Researcher: The target is the Bacillota protein YhgF, possibly just one domain: MRPERDPRDELPAPLLKKDVLQLEDLKSGMELQGTVRNVVDFGAFVDIGVKQDGLVHISKLTKRFVKHPLDIVSVGDIVTVWVDSVDKQKGRVSLTMLPPGE

The starting nanobody is: DVQLVESGGGLVQAGGSLGLSCAASGTTIRDNVVGWYRQAPGKQREMVATSLSSSSIYYADSAKGRFTISRDNAKNTVYLQMNSLKPEDTAVYYCNYFDLDRISPASDYWGQGTQVTVSS

In silico complex, binder last:
């Protein structure tokens, strides 16, 4: 008896090793999808497939005034983000949820 | 044991100035997130200023041009200089620190708050 399920029932292959995103691959303006992992008063940390979650500051969640990031996002949300900047020395990524331009 | 201790609050007349300090211990604020928040009675806590780095500083619209966040890494202290104060600035002001070297709910620290009261 197989333990649980057929390997073909797993998520689609785009997350295989050849799709693994490295910090050095990130460029300002790059569009990504990520999962919200932590929400704090100054913003949200988003898992974009690199070692350390990227930060979306509260001012970058939406154009309108936001009292708390939980008004816009929750842990587990899949969000579209763009790379704002990368600190390669510290391994840190700043992200925005504001599309480039308008 | 991370601790944040705010000081410098008090009563001030509208148009006046007040400097707040937040001394951190048990951690190093260098290269980590620091910020100031405030909460008026019956309102949600709101961001006043956030410093992600010496060159990445964000202010709420209500604070722009009047308030300045700064830090002294050698003294491990965060400051908020508040100028041109208005009665609507009356609130408890909280210092916030987040350790970017370990991103988790346990890396988010808050001080006890210091009362700022601006009389008209």
């Amino acid at each position: 008896m197989r333990p649980e399920r057929d390997p073909r029932d797993e998520l689609p292959a785009p997350l295989l090793k050849k799709d693994v995103l490295q910090l050095e691959d990130l460029k300002s303006g790059m569009e990504l999808q990520g999962t919200v992992r932590n929400v704090v008063d100054f913003g949200a940390f988003v898992d974009i497939g690199v070692k350390q979650d990227g930060l979306v500051h509260i001012s970058k969640l939406t154009k309108r005034f936001v009292k708390h990031p939980l008004d816009i996002v929750s842990v587990g949300d899949i969000v579209t983000v763009w790379v704002d900047s990368v600190d390669k020395q510290k391994g840190r990524v700043s992200l925005t949820m504001l599309p480039p331009g308008e | 044991d991370v601790q944040l201790v705010e000081s410098g609050g008090g009563l001030v007349q509208a148009g006046g100035s007040l400097g707040l300090s937040c001394a951190a211990s048990g951690t190093t604020i260098r290269d980590n997130v620091v910020g100031w928040y405030r909460q008026a009675p019956g309102k949600q806590r709101e961001m006043v200023a956030t410093s992600l780095s010496s060159s990445s500083i964000y202010y709420a619209d209500s604070a722009k041009g009047r308030f300045t966040i700064s830090r002294d890494n050698a003294k491990n202290t965060v400051y908020l200089q508040m100028n041109s104060l208005k009665p609507e600035d009356t609130a408890v002001y909280y210092c916030n620190y987040f350790d970017l070297d370990r991103i988790s709910p346990a890396s988010d620290y808050w001080g006890q708050g210091t009362q700022v009261t601006v009389s008209s």

Where do they meet?

Modeller: The nanobody covers the target's Phe42, Phe45, Leu55 and His57, a patch bordered by charged Asp41, Lys90 and Arg92. Every structure and outcome here is predicted, not measured. Numbering is sequential along each chain, rather than by an antibody scheme. Each design changes the parent, the best binder so far.

Researcher: Does aspartate 101 to histidine disrupt association with the target?

Modeller: Yes, predicted association suffers. Asp101 in CDR3 forms a salt bridge with target Arg92, and with histidine no reliable pose emerges. The negative charge probably matters.

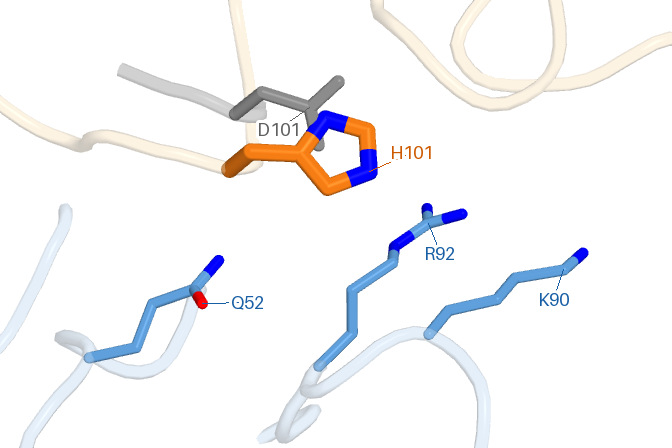
Aspartate 101 to histidine near target Gln52, Lys90 and Arg92, with the old side chain gray, the new orange and target residues blue. The close-ups each come from a single predicted structure, whose polar contacts are dashed; some don't hold up in repeat predictions, and the text doesn't count them.

Researcher: Would you expect weaker binding from tyrosine 58 to leucine with phenylalanine 98 to tryptophan?

Modeller: Yes, weaker binding is expected. Trp98 in CDR3 keeps the same target partners, but CDR2 position 58 leaves target His57 for Phe42 and Ile58. The binder shifts, and its Arg45 loses a salt bridge to target Asp41. Either change could be responsible.

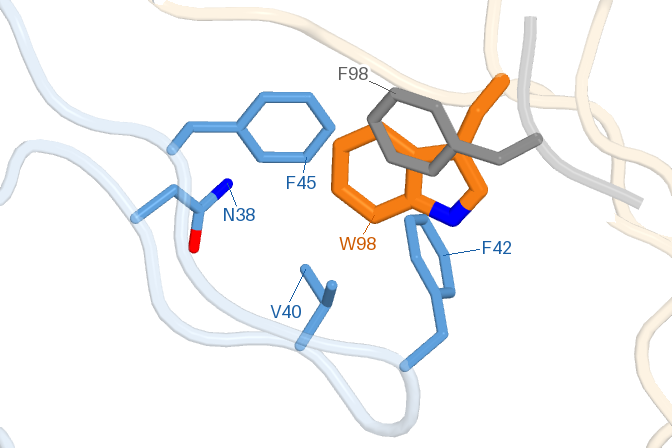
Phenylalanine 98 to tryptophan beside target Val40, Phe42 and Phe45.

Researcher: Do serine 54 to alanine and serine 107 to glycine together damage binding?

Modeller: They do; modelled binding suffers. Neither position, in CDR2 and CDR3 respectively, touches the target steadily before or after. Binder Tyr37 loses its hydrogen bond to target Phe42's backbone, but the contacts don't explain why.

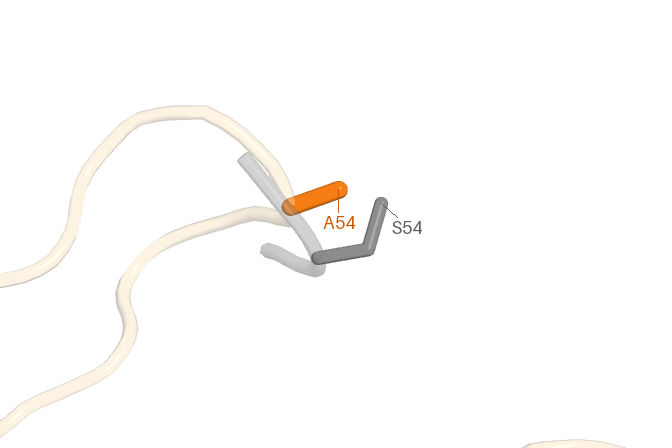
Serine 54 to alanine, with no target residue near enough to draw.

Researcher: Is leucine 52 to valine with tyrosine 58 to phenylalanine likely to gain or lose affinity?

Modeller: Neither; predicted affinity holds, and the parent stays. These CDR2 positions still rest against target Leu55 and His57 respectively, suggesting that this pose can spare the tyrosine hydroxyl and some of leucine's length.

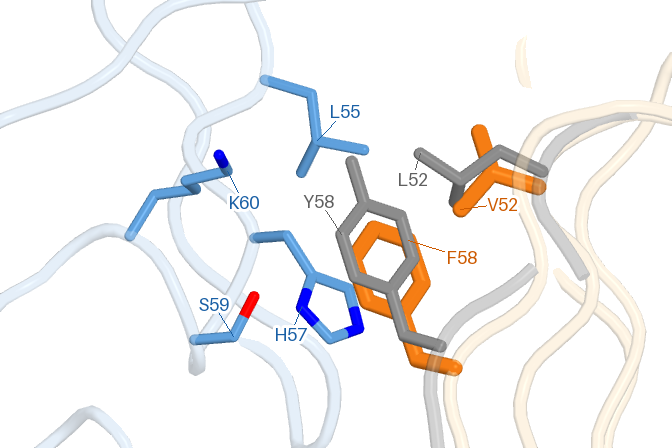
Leucine 52 to valine and tyrosine 58 to phenylalanine near target Leu55 and His57.

Researcher: What does valine 33 to aspartate do to the interaction?

Modeller: It greatly loosens the predicted interaction. Val33 in CDR1 lies against target Phe42, whereas the aspartate design finds no dependable placement. Burying a charge against that ring is probably costly.

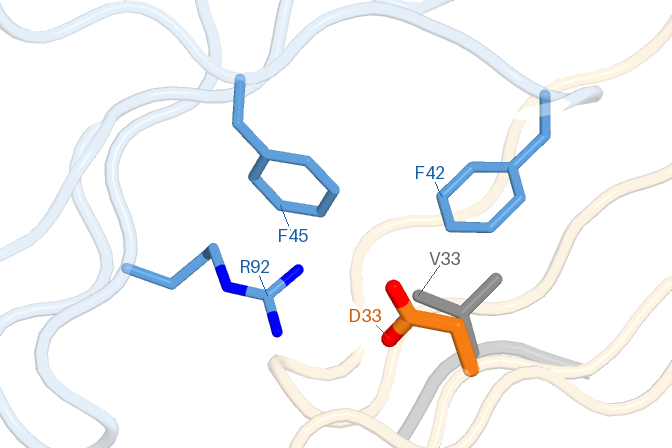
Valine 33 to aspartate near target Phe42, Phe45 and Arg92.

Researcher: Does aspartate 31 to threonine disrupt association?

Modeller: Yes, severely, in the prediction. Asp31 in CDR1 lies against target Lys90, forming a salt bridge, and makes a backbone hydrogen bond to target Arg92. With threonine the pose is uncertain, plausibly because the charge pairing is gone.

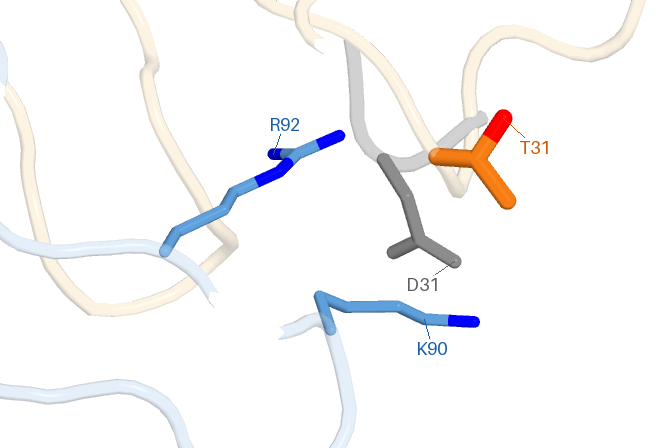
Aspartate 31 to threonine beside target Lys90 and Arg92.

Researcher: Would aspartate 31 to tyrosine with phenylalanine 98 to methionine bind less well than the parent?

Modeller: Yes, far weaker binding is expected, with no trustworthy pose. The binder gives up both the charge facing target Lys90 and the ring against target Val40, Phe42 and Phe45. The threonine result suggests that losing Asp31 could suffice, so methionine's effect is unknown.

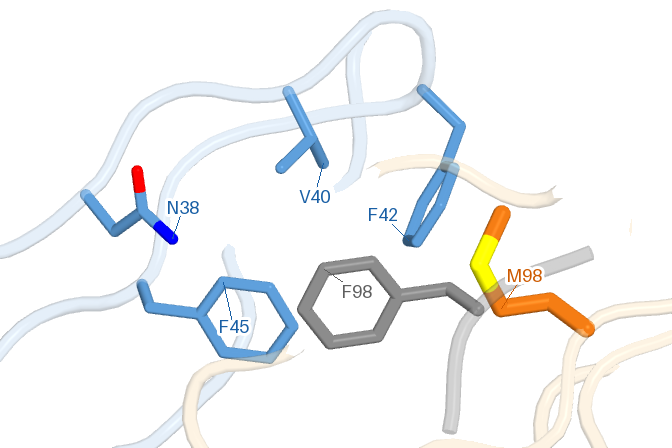
Phenylalanine 98 to methionine near target Val40, Phe42 and Phe45.

Researcher: Does phenylalanine 98 to tyrosine damage binding?

Modeller: It doesn't; predicted binding improves, and this becomes the parent. Tyr98 leaves target Val40 but stays against Phe42 and Phe45. The binder resettles, its Tyr58 moving from target His57 to Ile58 and Ser59. Its Asp31 stops packing against target Lys90 and nears the like-charged Asp87. Keeping a ring probably suits the aromatic patch, though no contact explains the hydroxyl's benefit.

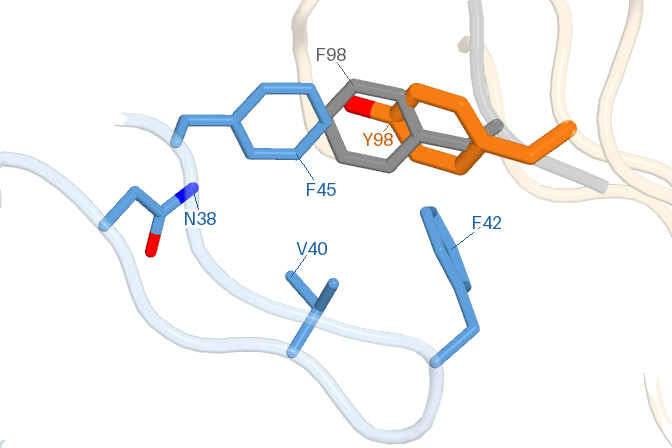
Phenylalanine 98 to tyrosine beside target Val40, Phe42 and Phe45.

Researcher: Is alanine 106 to glutamate likely to gain or lose affinity?

Modeller: Likely neither; computed affinity holds. This CDR3 position has no lasting target contact with either side chain, which may explain its tolerance. The change isn't kept.

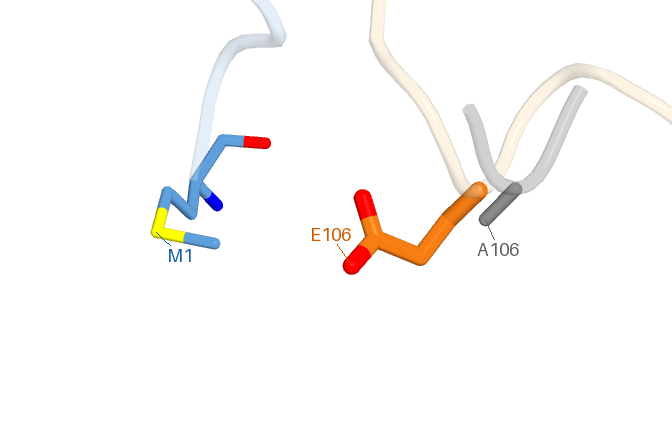
Alanine 106 to glutamate, shown with target Met1.

Researcher: What does serine 56 to asparagine do?

Modeller: It loosens the modelled interaction greatly. In the parent, Ser56 in CDR2 sits against target His57, while asparagine makes no steady contact. The pose moves, separating binder Thr50 from target Phe42 and binder Tyr58 from target Ile58. The larger side chain may not fit.

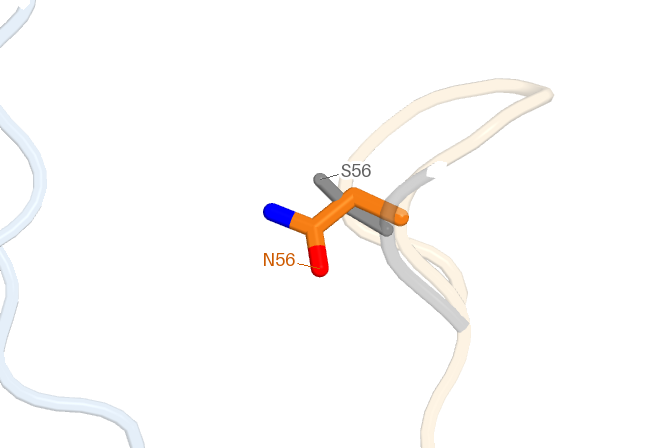
Serine 56 to asparagine, with the old binder overlaid on the new pose and no target residue within drawing range.

Researcher: Does valine 33 to glutamine disrupt association?

Modeller: Yes, association is predicted to weaken. Glutamine still reaches target Phe42, so no lost contact accounts for it. A flexible, polar side chain may suit that ring less than compact valine does.

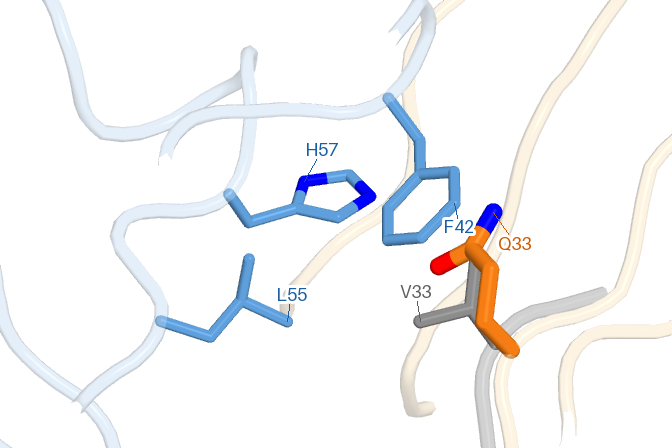
Valine 33 to glutamine near target Phe42, Leu55 and His57.

Researcher: Would you anticipate weaker binding from serine 56 to aspartate with leucine 100 to arginine?

Modeller: Yes, much weaker binding is expected. The pose shifts, and position 56 again loses target His57. Arg100 in CDR3 keeps leucine's packing against target Phe45, Leu55 and Arg92, but loses a backbone hydrogen bond to Gln52 and puts positive charge beside Arg92. Repulsion may contribute, though the two changes aren't separated.

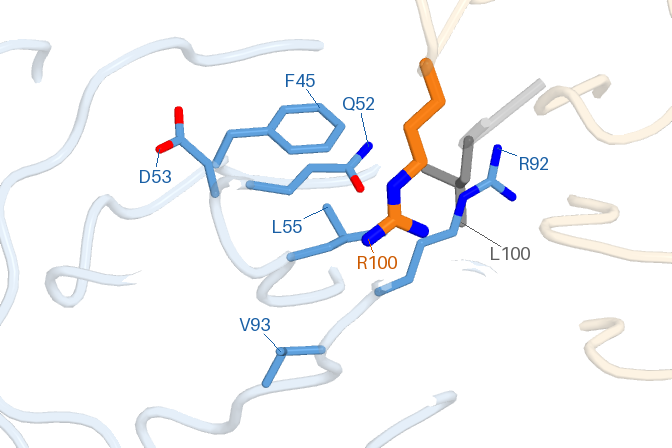
Leucine 100 to arginine among target Phe45, Gln52, Leu55 and Arg92.

Researcher: Does valine 33 to alanine with isoleucine 57 to leucine damage binding?

Modeller: It does; computed binding declines. Ala33 still meets target Phe42, but offers less nonpolar surface. CDR2 position 57 loses its glancing contact with target His57 and Ser59, and the binder shifts, taking its Tyr58 off target Ile58 and Ser59. Either change may contribute.

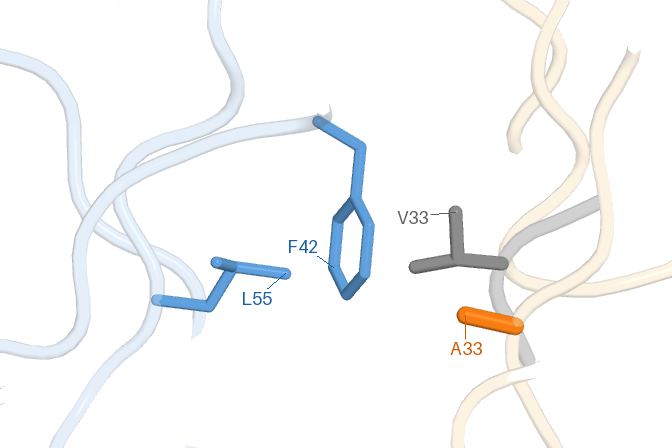
Valine 33 to alanine beside target Phe42 and Leu55.

Researcher: Is leucine 52 to methionine likely to gain or lose affinity?

Modeller: It is predicted to lose affinity. Both side chains lie against target Leu55 and His57, so the contacts leave this unexplained. A branched shape may fit better than methionine's flexible chain.

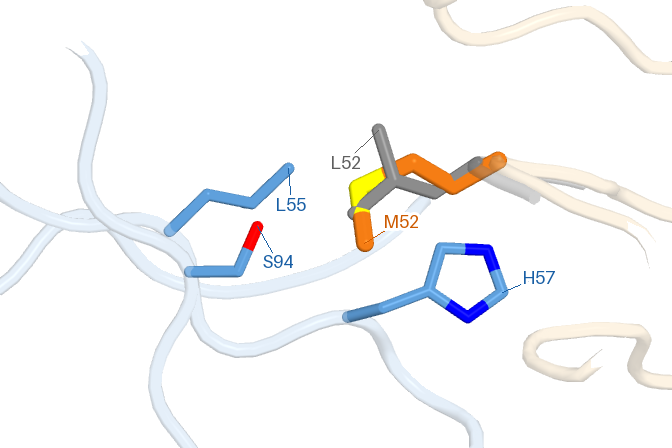
Leucine 52 to methionine near target Leu55, His57 and Ser94.

Researcher: What do serine 51 to tyrosine and leucine 52 to valine do together?

Modeller: They sharply loosen the predicted interaction, leaving no credible pose. In the parent's CDR2, Ser51 only grazes target His57, while Leu52 meets it and Leu55. Valine is tolerated in the earlier design, so tyrosine's bulk is the likelier cause, although that design has a different parent and partner change.

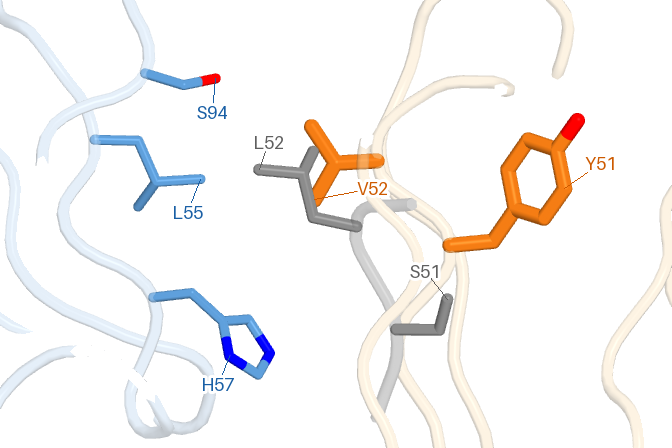
Serine 51 to tyrosine and leucine 52 to valine near target Leu55, His57 and Ser94.

Researcher: Does arginine 30 to serine with tyrosine 58 to tryptophan disrupt association?

Modeller: No, predicted association improves, and both changes are kept. Trp58 retains tyrosine's contact with target Ile58 and its hydrogen bond to Val66's backbone, while trading Ser59 for Phe65 and Lys67. In CDR1, Arg30 brushes target Lys90 and Arg92, and serine only Arg92. Binder Tyr37 and Thr50 gain hydrogen bonds to target Asp41 and His57 respectively, though binder Ile103 leaves target Phe45. The broader ring and reduced positive charge could both help, but neither is tested alone.

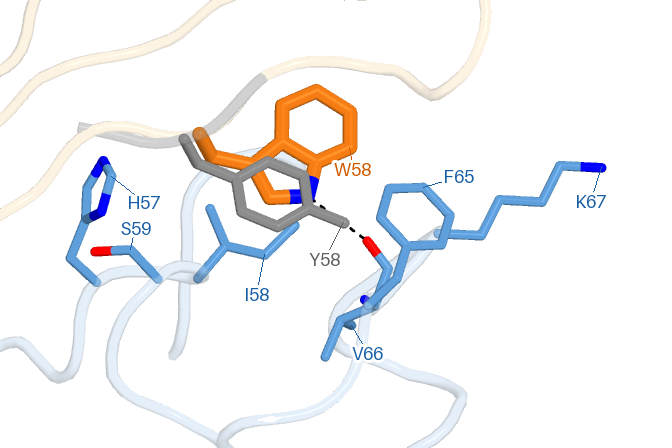
Tyrosine 58 to tryptophan among target Ile58, Phe65, Val66 and Lys67.

Researcher: Which design is best overall?

Modeller: The one combining arginine 30 to serine, tyrosine 58 to tryptophan and phenylalanine 98 to tyrosine. It has a confidently modelled interface and is predicted to bind far better than the start: DVQLVESGGGLVQAGGSLGLSCAASGTTISDNVVGWYRQAPGKQREMVATSLSSSSIWYADSAKGRFTISRDNAKNTVYLQMNSLKPEDTAVYYCNYYDLDRISPASDYWGQGTQVTVSS

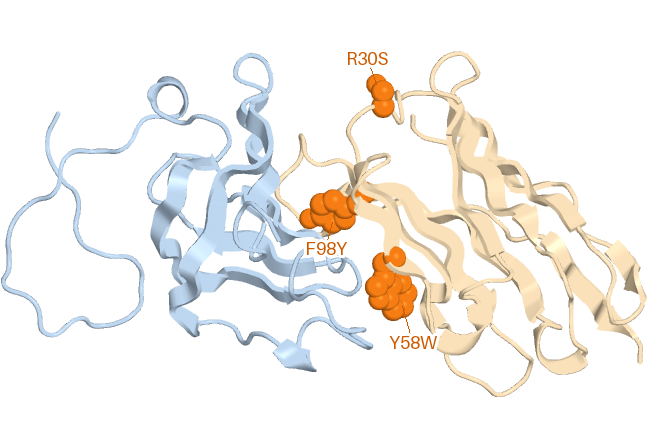
The final complex, with the target pale blue, the binder pale orange and side chains differing from the start as orange spheres.

Researcher: What does this target want from a binder?

Modeller: The predictions favor nonpolar and aromatic cover for its central patch: binder Val33 on Phe42, Tyr98 on Phe42 and Phe45, and Leu100 on Phe45 and Leu55. Beside target His57, they favor branched Leu52 and small Ser56. Binder Trp58 extends the interface to target Phe65 and Lys67, though its benefit is seen only alongside Ser30.

They also favor aspartate at binder positions 31 and 101, near target Arg92, even though Asp31 ends up close to target Asp87. They discourage polar or charged replacements at binder position 33, methionine at 52 and larger side chains at 56. Less certainly, because the changes come in pairs, they discourage bulk at 51 and positive charge at 100.